# Reading a binding site on Hsp20, one substitution at a time

A phenylalanine near the end of a β-strand gives this site its character: a large aromatic side chain at the edge of a nonpolar patch that has acidic residues close by. It belongs to an Hsp20 heat shock protein from Halobacteroidaceae, one of the small heat shock proteins, which help keep unfolded proteins from clumping. The binder is a nanobody, numbered here sequentially along its chain.

Target sequence: MANNFNLQNRQGNHSTGIANYNQPNYVSPQVDVVEDDRAVHYIYELPGVNLESLNVELSQESIFIEANIDSAVQNQMNFLHQERRKGAFFRKMSLPTNVDNNNAEANFTHGLLKVTFPKTNNF

Starting binder sequence: QVQLQESGGGLVQAGGSLRLSCAASGSISRNGNMGWYRQAPGKQREFVAISFLNLAEAAGSVKGRFTISRDNAKNTVYLQMNSLEPEDTAVYYCNVFYRRQRYWGQGTQVTVSA

The predicted pose of the binder on its target:
């Protein structure tokens, strides 16, 4: 009994003006930005990502995150239901002006990427 | 216009050590994703190690034996390989992820003899 709709590759993109950029499907990861006395923390939900594709880029004013999502599906498997996010996480956000971009640190555990920026002293 | 130059490969006896280096030039993020992959004959290219910011992780198959480190002033990443086994024989590739693109070096051969 063939699943003759493997033609599913023809979508994702109902708007012709957006999909025509030949970009992979991007999903914006959820993020909390929190602050304590010494730092600002960006905490991204990145479940199911390939670690080797995890990329953090910092500029003077922004933080950019991307990571490919591992489908966890092998060639001989057939979907009976499919609702996981596909493609790649991508998100660019502003950084506060009172942090030290040069001393940022990262931790990745439990599918959470935590990027920590020490504050500068604001006397 | 990122260029990668790998070095440090060669022939080593089992149990020995080798240190690979990869210098990146061109427009790259100072603390961005740099890493190592390897490909043995007849096998798929596999992840070995990644570094970005202060994070450094190695694949489970080499964890404890291989350590990635970097010199951000030189945009250079290193792979220290200890306790080498014949199964580590492969071409080792440096990789840089920059502005949504993955850039690869040409690879350096590591051969571990029994």
């Amino acid at each position: 009994m063939a699943n003759n709709f493997n033609l599913q590759n023809r979508q994702g993109n109902h708007s012709t003006g957006i999909a025509n950029y030949n970009q992979p499907n991007y999903v914006s990861p959820q993020v909390d930005v929190v602050e304590d006395d010494r730092a600002v923390h960006y905490i991204y939900e990145l479940p199911g990502v390939n670690l080797e594709s995890l990329n953090v880029e910092l500029s003077q004013e922004s933080i950019f995150i991307e990571a490919n999502i591992d489908s966890a599906v092998q060639n001989q498997m057939n979907f009976l239901h499919q609702e996981r996010r596909k493609g790649a996480f991508f998100r660019k956000m502003s950084l506060p002006t009172n942090v030290d971009n040069n001393n940022a640190e990262a931790n990745f555990t439990h599918g959470l990427l935590k990027v920590t920026f020490p504050k500068t002293n604001n006397f | 216009q990122v260029q990668l130059q790998e070095s440090g490969g060669g022939l080593v006896q089992a149990g020995g050590s080798l240190r690979l280096s990869c210098a990146a030039s061109g427009s790259i993020s100072r603390n961005g994703n740099m890493g190592w992959y390897r490909q043995a004959p007849g096998k798929q290219r596999e992840f070995v190690a990644i570094s970005f910011l202060n994070l450094a992780e190695a694949a489970g198959s080499v964890k404890g034996r291989f350590t990635i480190s970097r010199d951000n002033a030189k945009n250079t990443v290193y792979l220290q390989m200890n306790s080498l086994e014949p199964e580590d024989t492969a071409v080792y590739y440096c990789n840089v992820f920059y502005r949504r693109q993955r850039y690869w070096g040409q690879g350096t051969q590591v051969t571990v003899s029994a």

The phenylalanine is the target's Phe108. Around it lie Ala106 and Val56, also on strands, with Leu54 in a loop and Leu51 at a helix. Glu52, Glu57, Glu66 and Glu105 supply negative charge. In the starting design, the second binding loop (CDR2) covers the nonpolar patch, while the first and third (CDR1 and CDR3) reach the neighboring strands. Every structure and ranking below is a model's prediction; no experiment has tested any of them.

## p.Asn33Arg

Trial 1 changes Asn33, in CDR1. The substitution is predicted to be harmless, ranking about level with the starting design, which stays the best design so far. Asn33's side chain hydrogen-bonds to the backbone of the target's Leu54 and rests against Asn55. Arg33 gives up Asn55 but hydrogen-bonds to the backbone of both Glu52 and Leu54. Both side chains are polar, which probably explains the tolerance.

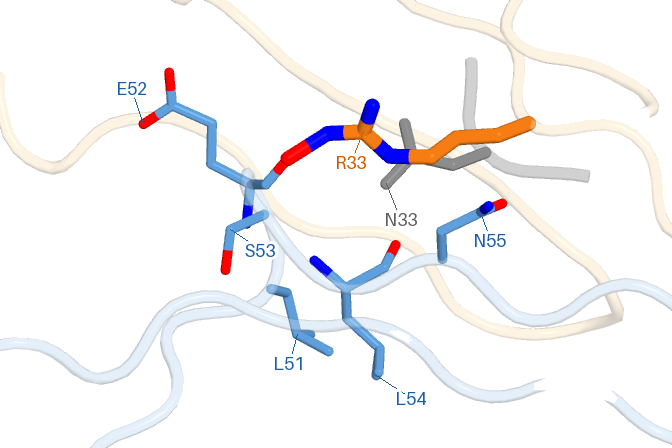
p.Asn33Arg, with the old side chain in gray, the new one in orange and the target's residues, including Glu52, Leu54 and Asn55, in blue. Here and below, any dashes link polar atoms that lie close in one sampled model; only those that persist from model to model count as bonds in the text.

## p.Ser29Arg

Trial 2 returns to the starting design and changes Ser29, also in CDR1. By the model, the new version is about as likely to bind as before, so it is not carried forward. Ser29 lies against the target's Glu57. Arg29 leaves that residue and hydrogen-bonds through its side chain to the backbone of Leu58. One modest contact seems to replace another.

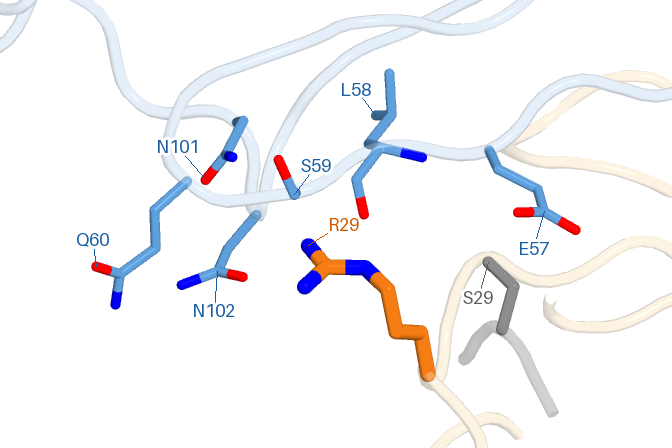
p.Ser29Arg beside the target's Glu57 and Leu58.

## p.Leu55Pro

Trial 3 moves to CDR2. The substitution is predicted to destabilize the complex severely, and the starting design remains the best design so far. Leu55 sits against the target's Phe108, nonpolar against nonpolar. With Pro55, the model no longer settles on a clear way of binding. Proline is smaller than leucine and stiffens the backbone, so it may disturb the loop as well as the contact.

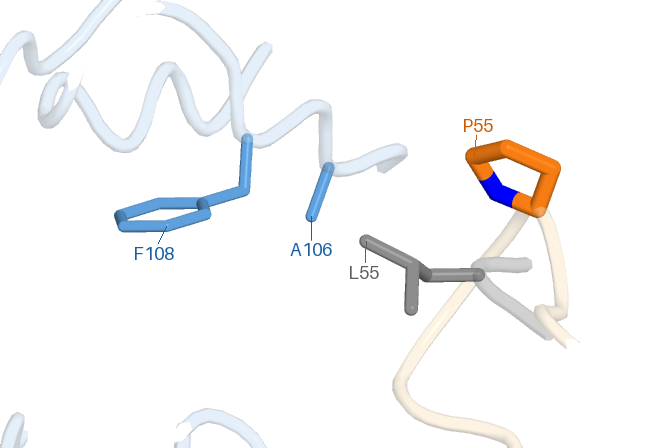
p.Leu55Pro near the target's Ala106 and Phe108.

## p.Ser29Gln with p.Phe52Arg

Trial 4 pairs a CDR1 substitution with one in CDR2. Together they are predicted to diminish binding, and the pair is dropped. Ser29 touches the target's Glu57, while Phe52 fills a nonpolar area formed by Leu54, Val56, Ala106 and Leu113. Neither replacement has a clearly predicted place. A charged arginine is a poor match for that nonpolar area, which may contribute, but the trial cannot separate the two changes.

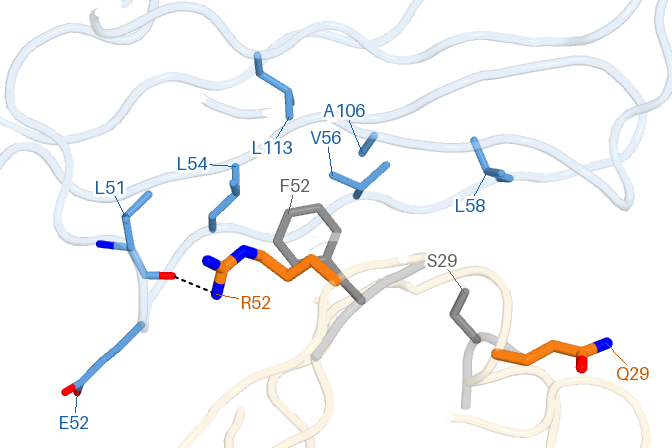
p.Ser29Gln and p.Phe52Arg, with the target's Leu54, Val56, Ala106 and Leu113 among the residues drawn.

## p.Asn54Ile

Trial 5 changes Asn54, in CDR2. It ranks far lower than the starting design, which is kept. Asn54 lies against the target's Glu105, and its side chain hydrogen-bonds to the backbone of Ala106. Ile54 cannot make that bond, and the model finds no clear arrangement for it. A bulky nonpolar side chain may also sit badly beside charged Glu105.

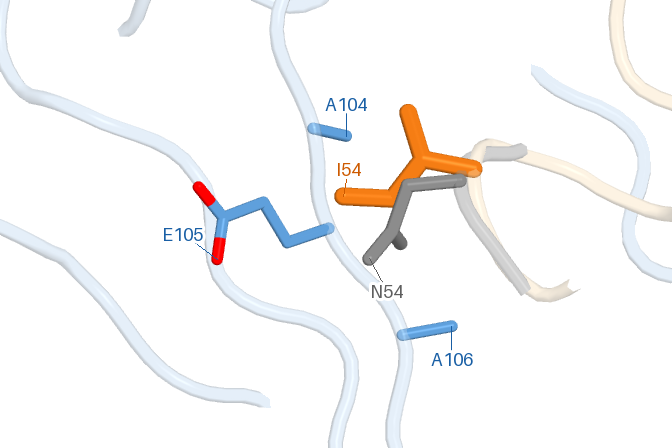
p.Asn54Ile near the target's Ala104, Glu105 and Ala106.

## p.Phe52His with p.Leu53Gly

Trial 6 changes two neighbors in CDR2. The pair is predicted to be very harmful and goes no further. Phe52 covers Leu54, Val56, Ala106 and Leu113 on the target; Leu53 covers Ala104, Glu105 and Ala106. Histidine is more polar than phenylalanine, and glycine has no side chain to offer, so nonpolar cover is probably lost. Which change matters more is unknown.

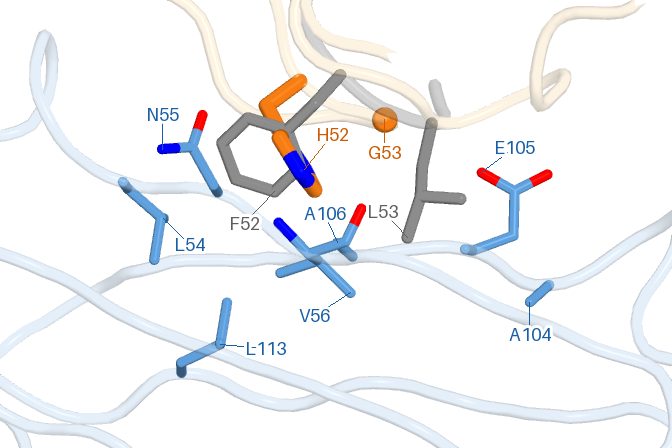
p.Phe52His and p.Leu53Gly, with the target's Leu54, Val56, Glu105 and Ala106 among the residues drawn.

## p.Phe52Leu

Trial 7 tests position 52 alone. The substitution is predicted to boost binding by a large margin, and it becomes the best design so far. Phe52 gives way to a smaller residue that is still nonpolar. Leu52 keeps the target's Leu54 and Val56, adds Leu51 and Asn55, and leaves Ala106 and Leu113. The binder also resettles: its Tyr37 now hydrogen-bonds to the target's Glu52, and its Leu55 reaches Leu51. Leucine's smaller size may permit this closer fit.

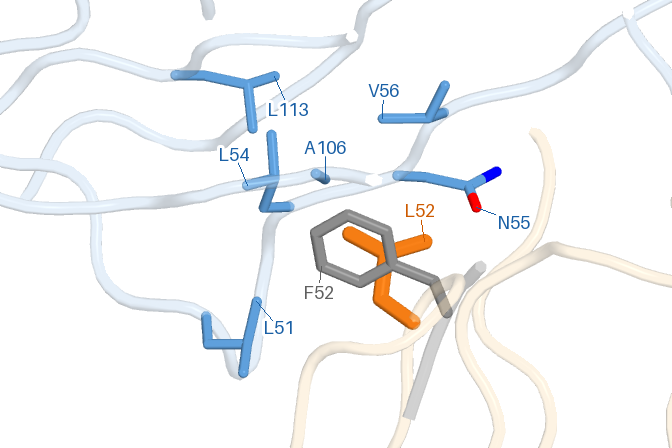
p.Phe52Leu among the target's Leu51, Leu54, Asn55 and Val56.

## p.Ser29Ala with p.Arg99Gln

Trial 8 builds on Leu52, pairing CDR1 with CDR3. The model sees essentially no change, so the best design so far stands. Ala29 makes only slight contact with the target's Glu57. Arg99 had formed a salt bridge with Glu57 and a backbone hydrogen bond to Glu66; uncharged Gln99 keeps only a backbone hydrogen bond, now to Glu57. In this pairing, at least, the salt bridge appears dispensable.

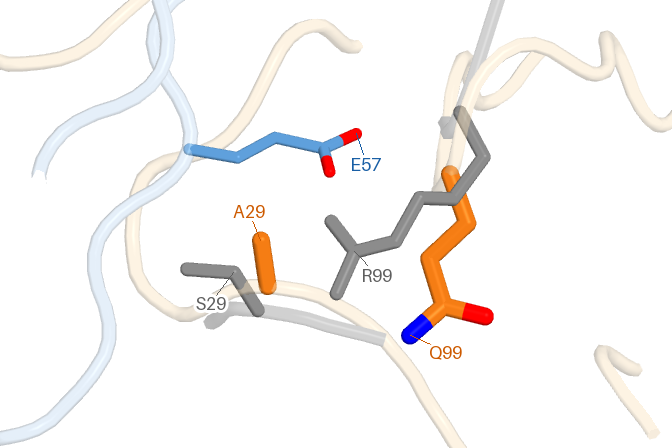
p.Ser29Ala and p.Arg99Gln around the target's Glu57, with the old binder laid onto the new pose.

## p.Arg99Lys with p.Arg100Lys

Trial 9 changes adjacent arginines in CDR3. The double substitution makes the design less likely to bind, by the model, and is set aside. Arg99 loses its salt bridge with the target's Glu57. Arg100 had rested against Pro24, Tyr26, Glu66 and Phe90; Lys100 retains only a backbone hydrogen bond, to Glu57. Lysine keeps the positive charge but lacks arginine's broad, flat end, which may suit aromatic neighbors better. The trial does not isolate either position.

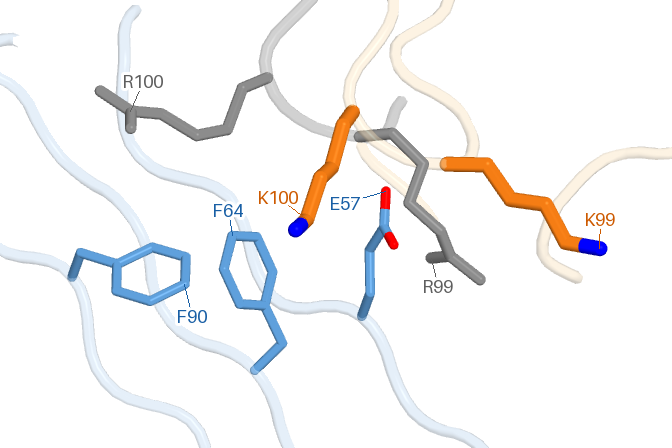
p.Arg99Lys and p.Arg100Lys near the target's Glu57, Phe64 and Phe90, with the old binder laid onto the new pose.

## p.Asn31Gln

Trial 10 lengthens a polar CDR1 side chain. It ranks lower, and the best design so far is unchanged. Asn31 only grazes the target's Val56 and Leu58, whereas Gln31 settles more fully against Leu58. The added contact would not suggest a loss, so the contacts leave this result unexplained.

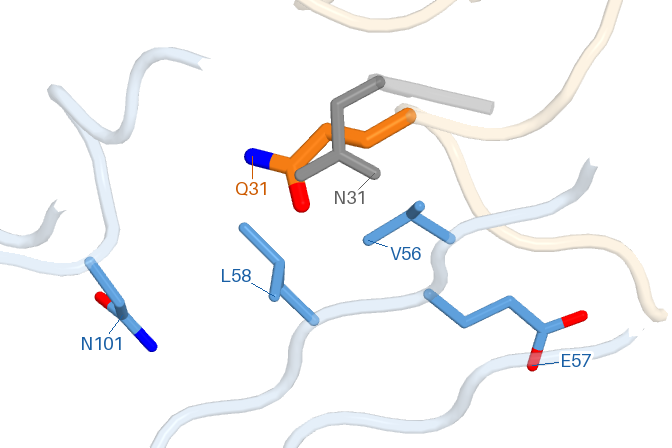
p.Asn31Gln near the target's Val56 and Leu58.

## p.Phe97Ile with p.Tyr98Lys

Trial 11 replaces two aromatic residues in CDR3. The pair is predicted to be helpful and becomes the best design so far. Phe97 had touched the target's Asn55 and made a backbone hydrogen bond to it; Ile97 rests against Ser53 and Asn55 without that bond. Tyr98 had lain against Glu57, where Lys98 makes only slight contact. Arg99's salt bridge with Glu57 also disappears. These changes do not account for the gain, nor show which substitution brings it.

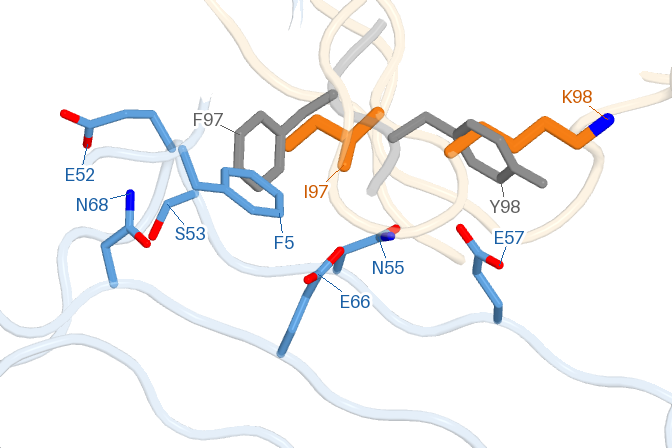
p.Phe97Ile and p.Tyr98Lys, with the target's Ser53, Asn55 and Glu57 among the residues drawn.

## p.Leu55Met

Trial 12 revisits position 55 with another flexible, nonpolar side chain. The result is neutral: the new design ranks about level and is not carried forward. Leu55 currently touches the target's Ala106. Met55 touches Ala106, Asn107 and Phe108, yet this wider reach brings no predicted benefit. The similar character of the two side chains probably explains why the swap is tolerated.

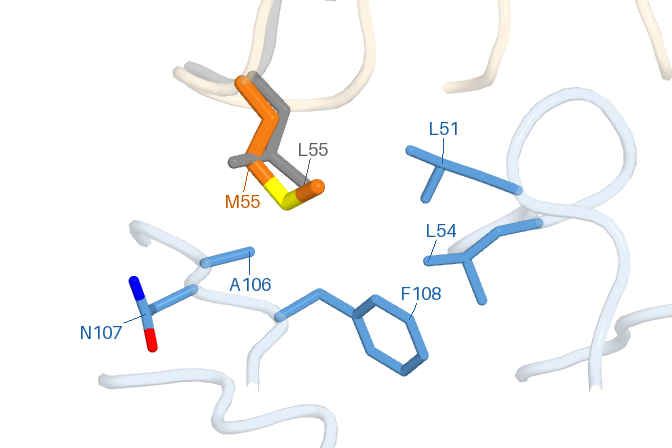
p.Leu55Met near the target's Ala106, Asn107 and Phe108.

## p.Leu52Tyr

Trial 13 puts an aromatic ring back at position 52. That is predicted to diminish binding, so Leu52 stays. Leu52 lies against the target's Leu54, Asn55 and Val56, but Tyr52 keeps only Leu54. Arg99 regains its salt bridge with the target's Glu57, without rescuing the ranking. Tyrosine's larger, more polar side chain probably fits this spot less well.

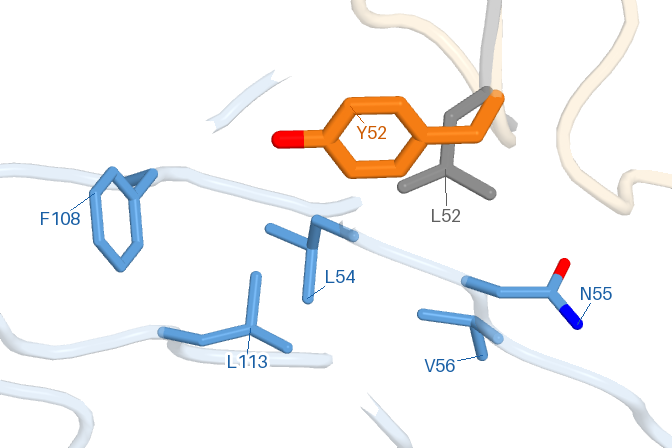
p.Leu52Tyr near the target's Leu54, Asn55 and Val56.

## p.Gly32Arg with p.Leu53Val

Trial 14 joins CDR1 and CDR2 again. The pair is predicted to be harmful and is not kept. Arg32 gains contact with the target's Val56 and Leu58, and Val53 touches Val56, Ala104, Glu105 and Ala106. Elsewhere, though, Asn33 loses hydrogen bonds to Glu52 and Asn55. Those losses may matter, but the mixed contacts give no firm explanation and do not divide the blame.

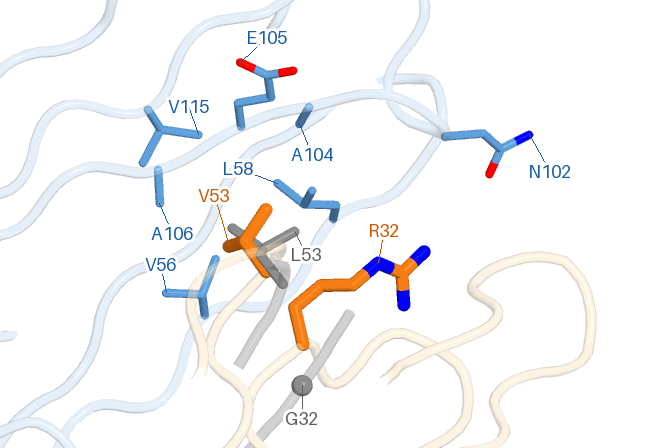
p.Gly32Arg and p.Leu53Val, with the target's Val56, Leu58, Glu105 and Ala106 among the residues drawn.

## p.Leu52Glu with p.Glu57Asn

Trial 15 changes both ends of a CDR2 stretch. The combination ranks lower, leaving the best design so far in place. Glu52 on the binder loses the target's Leu54, although its side chain gains a hydrogen bond to the backbone of Val56. The binder's Glu57 had rested against the target's Leu51, which Asn57 scarcely meets. Placing a charge in a nonpolar area is a likely cost, though the paired change clouds the inference.

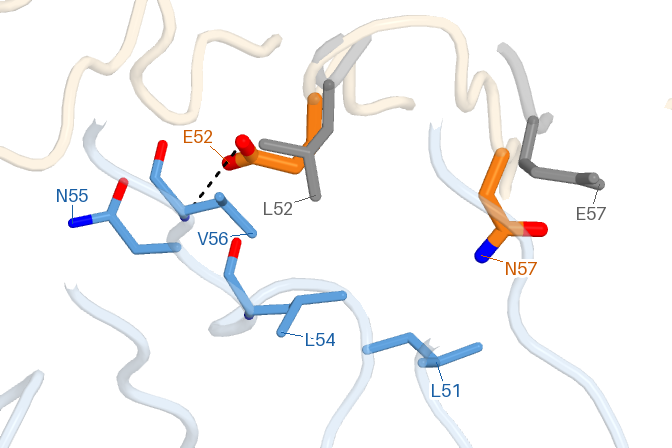
p.Leu52Glu and p.Glu57Asn near the target's Leu51, Leu54, Asn55 and Val56.

## p.Asn54Leu with p.Arg100Asp

Trial 16 spans CDR2 and CDR3. The pair is predicted to destabilize the complex strongly and is rejected. Leu54 on the binder still touches the target's Glu105 but loses the side-chain hydrogen bond to Ala106's backbone. Arg100 had rested against Tyr26, Glu66 and Phe90; Asp100 keeps only a backbone hydrogen bond to Glu66. Negative charge near that glutamate is probably unfavorable, but the two substitutions remain entangled.

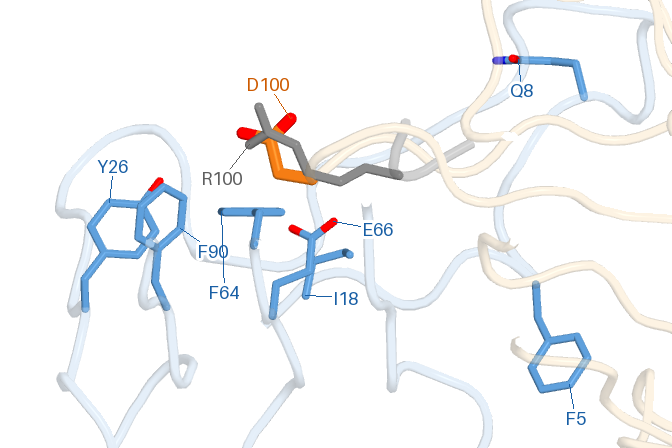
p.Arg100Asp, with the target's Tyr26, Glu66 and Phe90 among the residues drawn.

## p.Asn33Gln with p.Asn54Gly

Trial 17 changes one asparagine in CDR1 and another in CDR2. Together they are predicted to stabilize the complex, giving a new best design so far. Gln33 keeps the side-chain hydrogen bonds to the backbone of the target's Glu52 and Leu54, but no longer meets Asn55. Gly54 loses its predecessor's hydrogen bond to Ala106's backbone. Next door, Leu53 gains a backbone-to-backbone hydrogen bond with Ala106, and Leu55 returns to Phe108. Small glycine may allow that rearrangement, though the trial does not isolate its effect.

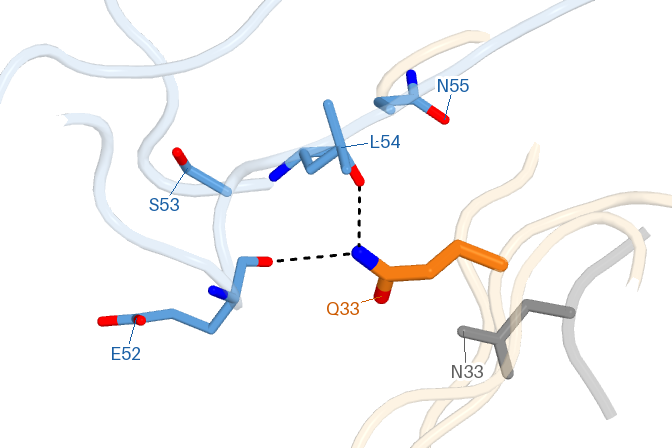
p.Asn33Gln near the target's Glu52, Leu54 and Asn55.

## The best design overall

The design from trial 17 is the overall best, and the model ranks it far above the start. It carries p.Asn33Gln, p.Phe52Leu, p.Asn54Gly, p.Phe97Ile and p.Tyr98Lys.

Final binder sequence: QVQLQESGGGLVQAGGSLRLSCAASGSISRNGQMGWYRQAPGKQREFVAISLLGLAEAAGSVKGRFTISRDNAKNTVYLQMNSLEPEDTAVYYCNVIKRRQRYWGQGTQVTVSA

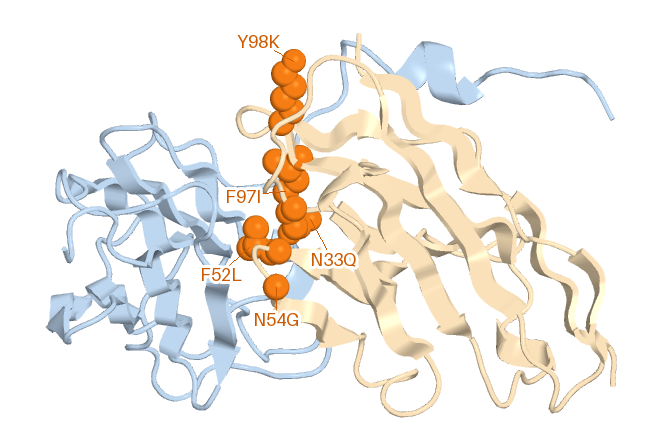
The whole final complex, with the target in pale blue, the binder in pale orange and the side chains that differ from the start as orange spheres.

## What this target wants from a binder

The predictions favor a nonpolar CDR2 set against the target's Leu54, Val56, Ala106 and Phe108. Position 52 gives the clearest lesson: leucine far outranks phenylalanine, and tyrosine ranks below leucine. The charged or more polar replacements there also rank lower, though always alongside another change. Position 55 accepts leucine or methionine but not proline. Leucine is the safest choice at 53, since glycine and valine appear only in pairs that rank lower.

Position 54 calls for restraint. Isoleucine is strongly disfavored, and leucine appears in a pair that fares just as badly. Glycine belongs to a successful pair, so the asparagine's hydrogen bond does not seem essential.

In CDR1, position 33 suits polar side chains that can reach the backbone of the target's Glu52 and Leu54. Position 29 tolerates arginine, while asparagine is better kept at 31 than glutamine.

In CDR3, arginine looks best at position 100, where the final model places it against the target's Phe64 and Phe90 and in a salt bridge with Glu66. Lysine and especially aspartate belong to pairs that lose ground. Isoleucine at 97 with lysine at 98 is favored as a pair, for reasons the contacts leave open. What to avoid, then, is charge in the nonpolar patch, proline at 55, bulky nonpolar side chains at 54 and, more tentatively, negative charge near Glu66.